The target is general odorant binding protein 2 from Grapholitini moths: MALYWMVTVLLVVGGRMVDGTAEVMSLVTAHFGKALEQCREESQLSPEVLDEFHNFWREDFEVVHRELGCAIICMSNKFSLLQDDARMHHDNMHDYILSFPKGDVLSAKMVELIHNCEKQYDDISDDCSRVVKVAACFKVGATQAGIAPEVAMIEAVLEKY

The starting design is a minibinder of 80 residues: SKKETEKRKKELAEEADYLNAKILKLDKELLKKAFKIAAKGDDEKANKEIKKAYDKHQKKVKKVEKQIAQVYIQYIDLMP

Computed backbone of the complex, before any changes:
């Protein structure tokens, strides 16, 4: 009989990251989220957008709704993260991520992932629809790269905002 | 002042480092306990005992993660 719970212990202990990228992503997500309520009101979006952003990193959450893309655009503009065409401003995104403790471990990877996702959906003319697909693509890429934040941590922090 | 804010941010970052180190210590303690239980040779009994140790470990980790979340909230509140 296999020791199932010994395997579980080894996976949990062995899988814990120590380079800080998931921790920095938690901080970036939470700080970015400070603009959420203002952007919901300014863009006249439904209250469901708040829940969608708060659930963004959950494994069982599907990132598909156009209104979330509209919220992300507004929030990104609050921190000067977009060009005039609603694509990522590369230098400003680098600077934003670098402003967080240990942000240097995350900045190049995050910018690369977002850029690659933007290229994949460049043919979508509606900014909100394109941005939500880019966000969904980014979530998948970040999860595969091991830089997605721990969900319990981000939920606790976002509940305050 | 800006100088006081940067000092507080540094102190908060150091507290988060301490709390993350506490989680790694809890991981090491769980691993040591799990290997000791597994060495007893009764797989069904060991599996139940390891699950119990894992569940206790998860409760302790979640408590520390809540402390880390509070540190992050304070840090983010100091950012423009």
């Amino acid at each position: 009989m296999a020791l199932y719970w010994m395997v579980t212990v080894l996976l949990v202990v062995g899988g814990r990251m120590v380079d800080g990228t998931a921790e920095v992503m938690s901080l970036v997500t939470a700080h970015f989220g400070k603009a959420l309520e203002q952007c919901r009101e300014e863009s006249q979006l439904s209250p469901e957008v708040l829940d969608e952003f708060h659930n963004f990193w959950r494994e069982d959450f599907e990132v598909v709704h156009r209104e979330l893309g509209c919220a992300i655009i507004c929030m990104s503009n609050k921190f000067s993260l977009l060009q005039d065409d609603a694509r990522m401003h590369h230098d400003n995104m680098h600077d934003y991520i670098l402003s967080f403790p240990k942000g240097d471990v995350l900045s190049a990877k995050m910018v690369e992932l977002i850029h690659n996702c933007e290229k994949q959906y460049d043919d979508i003319s509606d900014d909100c629809s394109r941005v939500v697909k880019v966000a969904a693509c980014f979530k998948v890429g970040a999860t595969q790269a091991g830089i997605a934040p721990e969900v319990a941590m981000i939920e606790a922090v976002l509940e305050k905002y | 002042s800006k100088k006081e804010t940067e000092k507080r941010k540094k102190e908060l970052a150091e507290e988060a480092d301490y709390l993350n180190a506490k989680i790694l210590k809890l991981d090491k303690e769980l691993l040591k306990k799990a290997f000791k239980i597994a060495a007893k040779g009764d797989d069904e009994k060991a599996n139940k005992e390891i699950k119990k140790a894992y569940d206790k470990h998860q409760k302790k980790v979640k408590k520390v993660e809540k402390q880390i979340a509070q540190v992050y909230i304070q840090y983010i509140d100091l950012m423009p």

The site has two main patches. The middle of the binder, where helix 1 ends and helix 2 begins, holds the target's hydrophobic N-terminal segment, from Leu3 to Val13. The far end of helix 2 and the short tail lie against target residues Glu23 to Lys34, Phe100 and Pro101, and Met153 to Tyr161. Helix 1 adds polar links to target Arg16, Glu23 and Lys102.

Every structure and binding outcome here is computed, and none is measured. Each round edits the working design, meaning the best binder so far.

## Round 1: position 65

The edit p.Glu65Lys reverses the charge of a helix 2 residue that rests against target Met153. Affinity is expected to stay about the same, so the working design stands. Lys65 keeps that contact and forms a salt bridge with target Glu150, but it also sits near target Arg16. Attraction and repulsion may cancel.

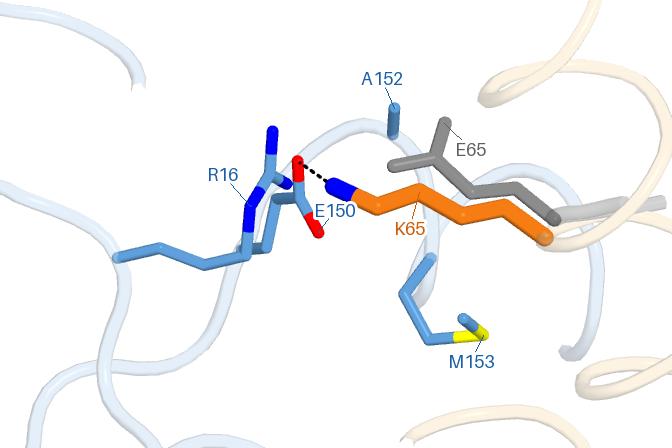
The edit p.Glu65Lys, with the old side chain gray, the new one orange, and target Arg16, Glu150 and Met153 blue. The close-ups each come from a single predicted structure, whose polar contacts are dashed; a bond that most other predictions lack is treated as absent in the text.

## Round 2: position 76

Binder Ile76 nestles among target Leu27, Ala30, His31, Lys34 and Tyr161, and p.Ile76Leu replaces it with its isomer. The calculation has no real preference, and isoleucine stays. Leu76 loses the packing against target Ala30 and Lys34 but keeps the rest, including a backbone hydrogen bond to Lys34. Equal hydrophobic bulk appears to serve despite the different branching.

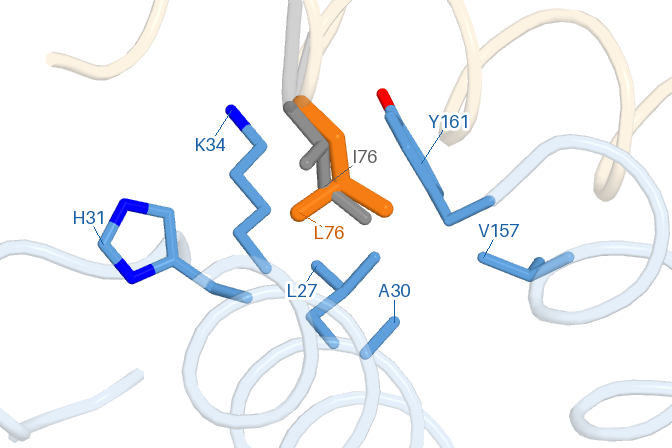
The edit p.Ile76Leu among target Leu27, Ala30, His31, Lys34 and Tyr161.

## Round 3: positions 34, 54 and 68

Before p.Ala34Ile/p.Tyr54Glu/p.Ile68Ser, the alanine touches target Met6, the tyrosine spans target Trp5, Thr8, Val9 and Val12, and the isoleucine meets target Met153. The combination is expected to reduce affinity and is dropped. Ile34 gains target Val9, but Glu54 keeps only Trp5 of its four partners, and Ser68 has no lasting contact. Stripping nonpolar cover from both patches probably outweighs the gain.

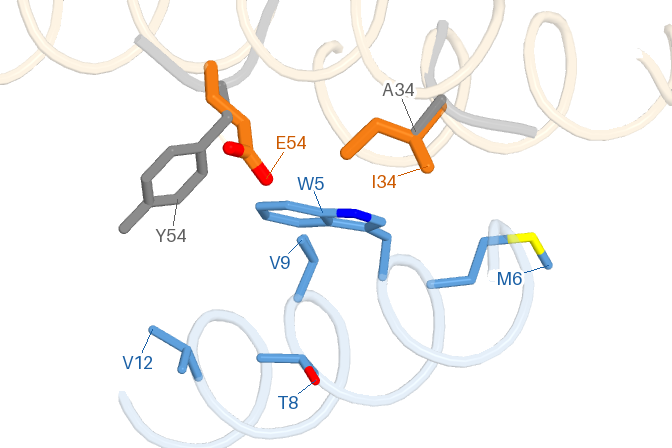
The edits p.Tyr54Glu and p.Ala34Ile beside target Trp5, Met6, Thr8, Val9 and Val12.

## Round 4: positions 16, 72 and 80

Next comes p.Ala16Leu/p.Tyr72Trp/p.Pro80Asn. Binder Ala16 has no stable partner, Tyr72 hydrogen bonds to target Glu23 and lies against target Leu27 and Met153, and the Pro80 backbone bonds to target His31. The result is more likely to bind, by the model, and becomes the working design.

Trp72 preserves the tyrosine's contacts and adds target Ser26 and Val157. Leu16 only grazes target Glu23, while Asn80 keeps the backbone bond. The indole, a broader ring that still donates a hydrogen bond, is a plausible source of the gain, although no variant separates the three edits.

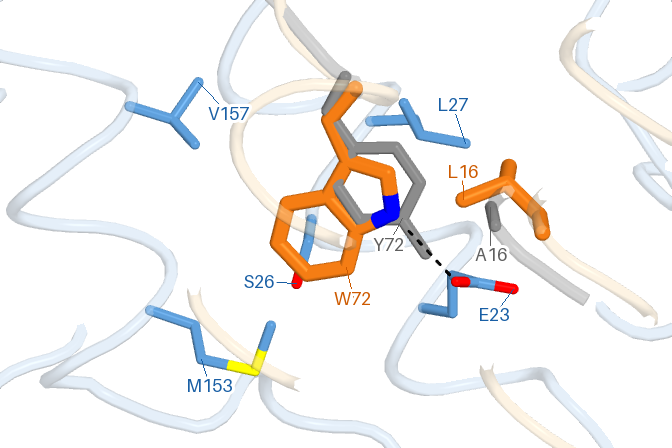
The edits p.Tyr72Trp and p.Ala16Leu with target Glu23, Ser26, Leu27, Met153 and Val157.

## Round 5: positions 20, 24 and 54

In p.Asn20Asp/p.Leu24Val/p.Tyr54Phe, the original asparagine hydrogen bonds to target Glu23, the leucine brushes target Arg16 and Val18, and the tyrosine covers the target's N-terminal helix. The calculation disfavors the set, and it is not kept. Phe54 retains the tyrosine's partners, while Val24 falls out of reach. Asp20 pairs with target Lys102 but trades the hydrogen bond for a negative charge beside target Glu23, which may be the main cost.

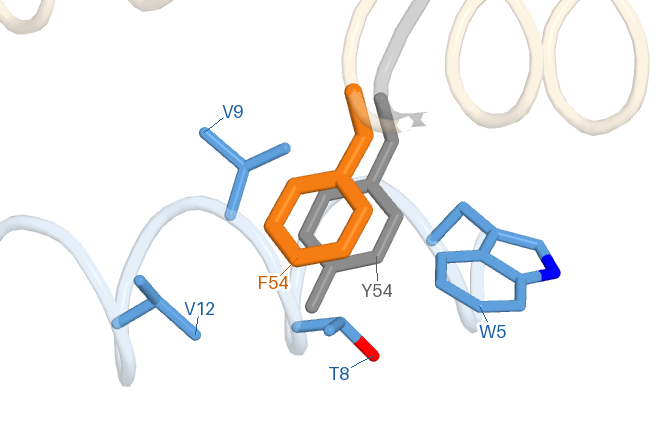
The edit p.Tyr54Phe against target Trp5, Thr8, Val9 and Val12.

## Round 6: positions 21, 65 and 72

The edits p.Ala21Lys/p.Glu65Lys/p.Trp72Glu replace an alanine with no regular partner, a glutamate on target Met153, and the tryptophan that bridges two target helices. Together they are computed to be unfavorable and are discarded. Lys21 makes no lasting contact, and Lys65 behaves as in round 1. Suspicion therefore falls on Glu72, which hydrogen bonds to target Ser26 but loses target Met153 and brings a like charge to target Glu23.

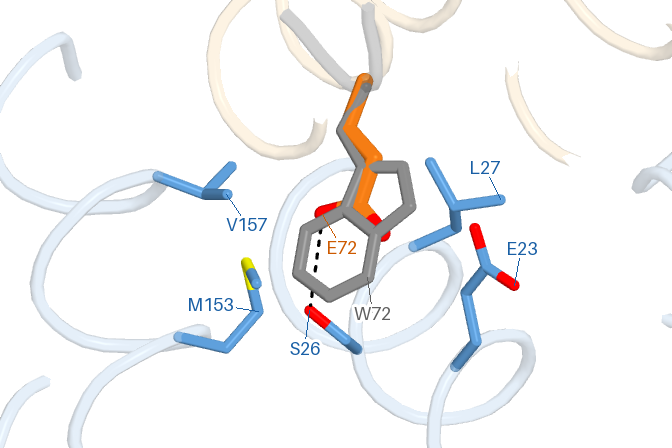
The edit p.Trp72Glu among target Glu23, Ser26, Leu27, Met153 and Val157.

## Round 7: position 51

Binder Lys51 leans on target Trp5, and p.Lys51Ser shortens it. By the model, binding is about as likely as before, so lysine remains. Ser51 still touches the tryptophan, although binder Tyr54 loses target Val9. Neither length nor positive charge seems essential here.

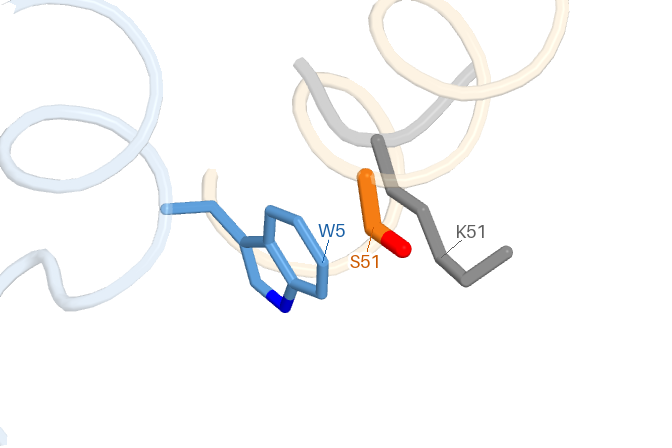
The edit p.Lys51Ser next to target Trp5.

## Round 8: positions 20, 35 and 65

With p.Asn20Asp/p.Phe35Ile/p.Glu65Pro, the residues replaced are the asparagine bonded to target Glu23, a phenylalanine on target Met6 and Leu10, and the glutamate on target Met153. This variant is less likely to bind, by the model, and is set aside. Asp20 again pairs with target Lys102 while crowding target Glu23 with negative charge, and Ile35 merely skims target Met6. Pro65 keeps its packing but may strain helix 2. Any of the three could contribute.

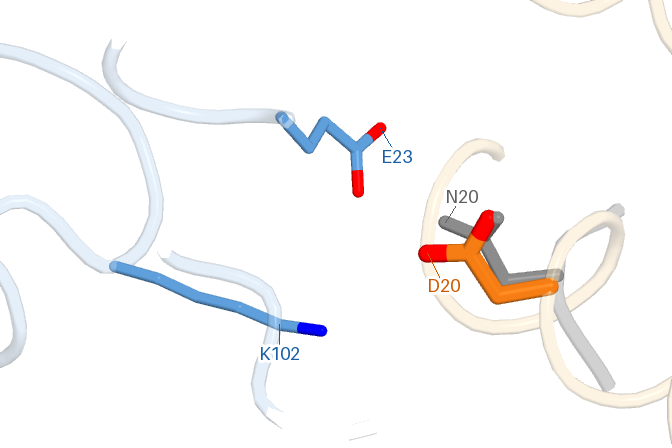
The edit p.Asn20Asp with target Glu23 and Lys102.

## Round 9: position 17

The single edit p.Asp17Pro acts on a helix 1 residue that forms a salt bridge with target Lys102. It is expected to reduce affinity, and aspartate is retained. Pro17 has no steady partner on the target. Proline also lacks the amide hydrogen that a helix uses, so the cost may reflect the lost charge pair, a disturbed helix, or both.

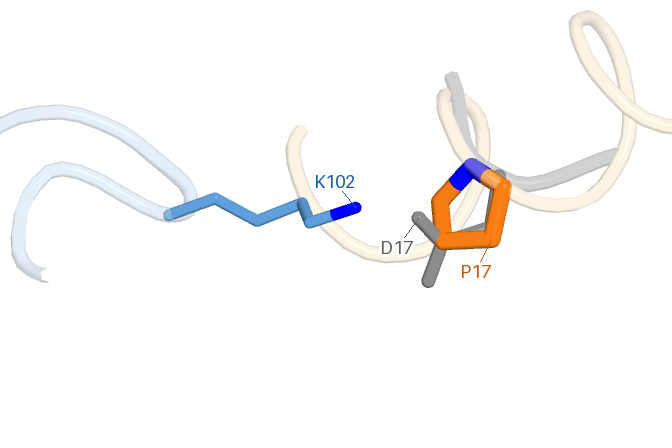
The edit p.Asp17Pro near target Lys102.

## Round 10: position 76

The edit p.Ile76Ala leaves a methyl group where isoleucine meets target Leu27, Ala30, His31, Lys34 and Tyr161. It is strongly disfavored by the calculation and goes no further. Ala76 keeps only the backbone bond to target Lys34, and binder Trp72 loses its hydrogen bond to target Glu23. Since leucine is tolerated in round 2, the likely requirement is enough hydrophobic volume to fill this hollow.

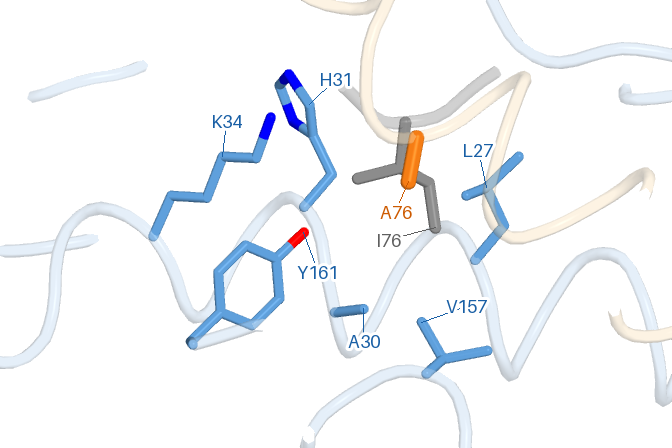
The edit p.Ile76Ala among target Leu27, Ala30, His31, Lys34 and Tyr161.

## Round 11: positions 34, 38 and 79

Consider p.Ala34Gln/p.Ala38Ile/p.Met79Phe. Binder Ala34 sits on target Met6, Ala38 just reaches target Leu3, and Met79 in the tail contacts target His31 and Phe100. The trio is computed to be highly unfavorable, leaving the working design unchanged.

Gln34 now meets target Val9, Ile38 takes over target Met6, and Phe79 keeps the methionine's partners. Elsewhere, hydrogen bonds from binder Asn47 to target Tyr4 and from binder Asn80 to target His31 disappear. The added bulk may shift both patches, but no single edit can be blamed.

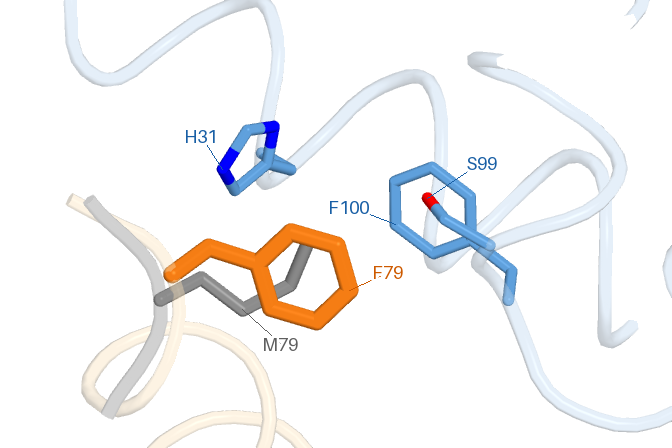
The edit p.Met79Phe beside target His31, Ser99 and Phe100.

## Round 12: position 16

Binder Leu16 lightly touches target Glu23, and p.Leu16Arg gives the position a positive charge. The calculation disfavors the edit, so leucine stays. Arg16 forms a salt bridge with that glutamate but approaches target Lys102. Meanwhile binder Asn20 loses its hydrogen bond to target Glu23, and binder Glu65 and Trp72 lose target Met153 and Val157, respectively. The new charge pair apparently costs more than it supplies.

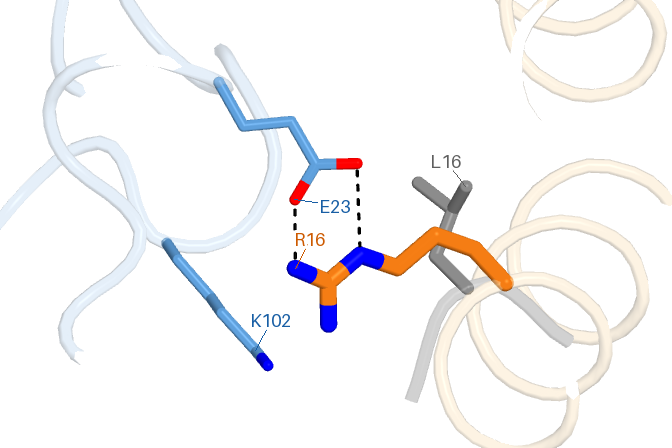
The edit p.Leu16Arg with target Glu23 and Lys102.

## Round 13: positions 65, 75 and 76

Before p.Glu65Arg/p.Tyr75Arg/p.Ile76Val, the glutamate touches target Met153, the tyrosine rests on target Pro101, and the isoleucine fills the hollow by target Leu27. These edits are expected to reduce affinity greatly and are not adopted. Arg65 makes the same contacts as the lysine of round 1, whereas Arg75 and Val76 hardly reach the target. Binder Asp17 also loses its salt bridge. Looser packing at the end of helix 2 is the likeliest explanation.

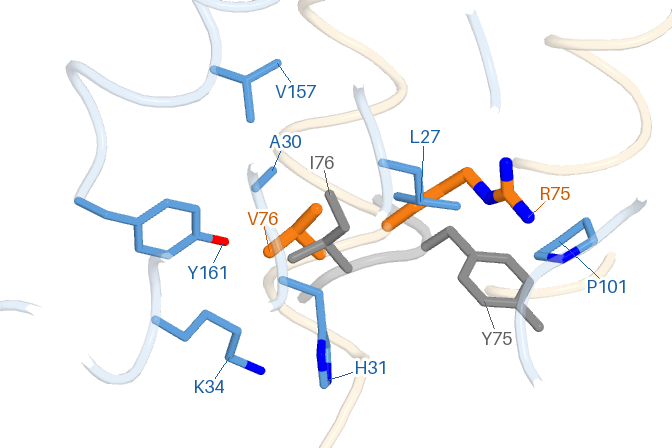
The edits p.Ile76Val and p.Tyr75Arg with target Leu27, His31, Lys34, Pro101 and Tyr161.

## Round 14: positions 16, 30 and 69

The set p.Leu16Ile/p.Leu30Arg/p.Ala69Leu alters a leucine grazing target Glu23, a leucine on target Val9, and an alanine just within reach of target Met153 and Val157. The variant is far less likely to bind, by the model, and is dropped. It cannot be placed reliably on the target, so contacts offer no explanation. A charge against the hydrophobic segment and crowding at position 69 are both conjectures.

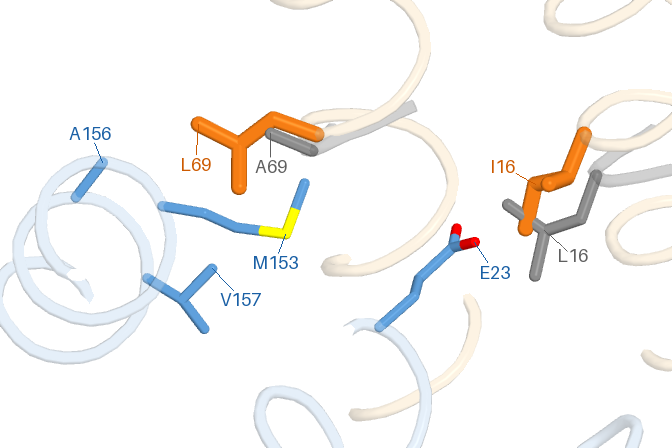
The edits p.Ala69Leu and p.Leu16Ile with target Glu23, Met153, Ala156 and Val157.

## Round 15: position 69

The edit p.Ala69Val enlarges the same alanine at the edge of target Met153 and Val157. It is expected to enhance affinity and joins the working design. Val69 settles against both residues and target Ala156. Because the edit stands alone, the gain belongs to it, probably because two extra methyl groups fill a small nonpolar gap.

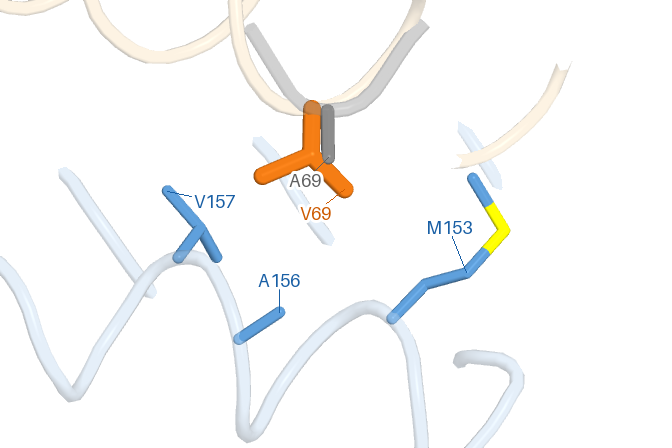
The edit p.Ala69Val facing target Met153, Ala156 and Val157.

## Round 16: positions 24, 54 and 73

In p.Leu24Phe/p.Tyr54Glu/p.Ile73Ala, the outgoing leucine contacts target Val18, the tyrosine covers the target's N-terminal helix, and the isoleucine lies along target Lys160. The calculation strongly disfavors the combination, and it is not kept. Phe24 moves to target Met17, Glu54 holds only target Val9, with a hydrogen bond to its backbone, and Ala73 makes only glancing contacts. As in round 3, lost aromatic cover probably matters, although Glu54 is never tested alone.

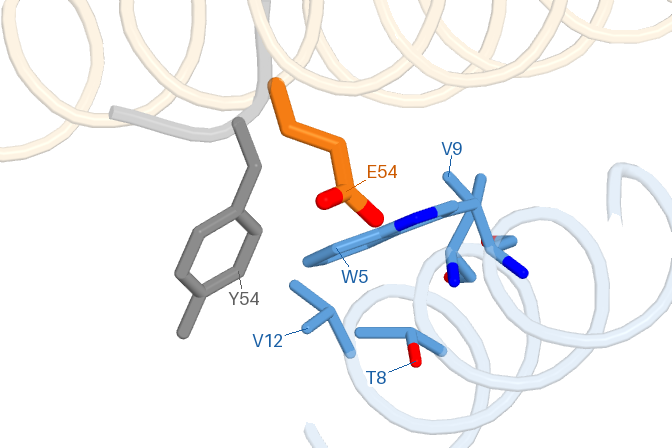
The edit p.Tyr54Glu against target Trp5, Thr8, Val9 and Val12.

## What the target wants

The best design carries p.Ala16Leu/p.Ala69Val/p.Tyr72Trp/p.Pro80Asn and is far more likely to bind, by the model, than the starting design.

Its sequence is: SKKETEKRKKELAEELDYLNAKILKLDKELLKKAFKIAAKGDDEKANKEIKKAYDKHQKKVKKVEKQIVQVWIQYIDLMN

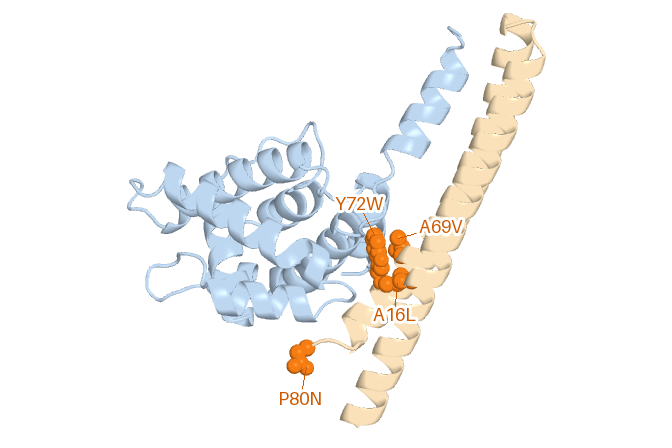
The final complex, with the target pale blue, the binder pale orange, and side chains that differ from the start as orange spheres.

The predictions favor a closely fitted hydrophobic face on binder helix 2: isoleucine or leucine at 76, valine at 69, and a large ring that donates a hydrogen bond at 72, probably best supplied by tryptophan. Evidence from combined edits also supports keeping Ile68, Ile73 and Tyr75, along with an aromatic ring at 54 and nonpolar residues at 30, 34 and 35 around the target's N-terminal helix.

Among the binder's polar positions, the predictions favor Asp17 opposite target Lys102 and, less certainly, neutral Asn20 opposite target Glu23. Position 51 tolerates serine, and 65 accepts glutamate or lysine. The calculations argue against shrinking residue 76, putting proline within the helices, and placing acids beside target Glu23 or on the hydrophobic N-terminal segment. New salt bridges bring no predicted gain here when they also put like charges side by side.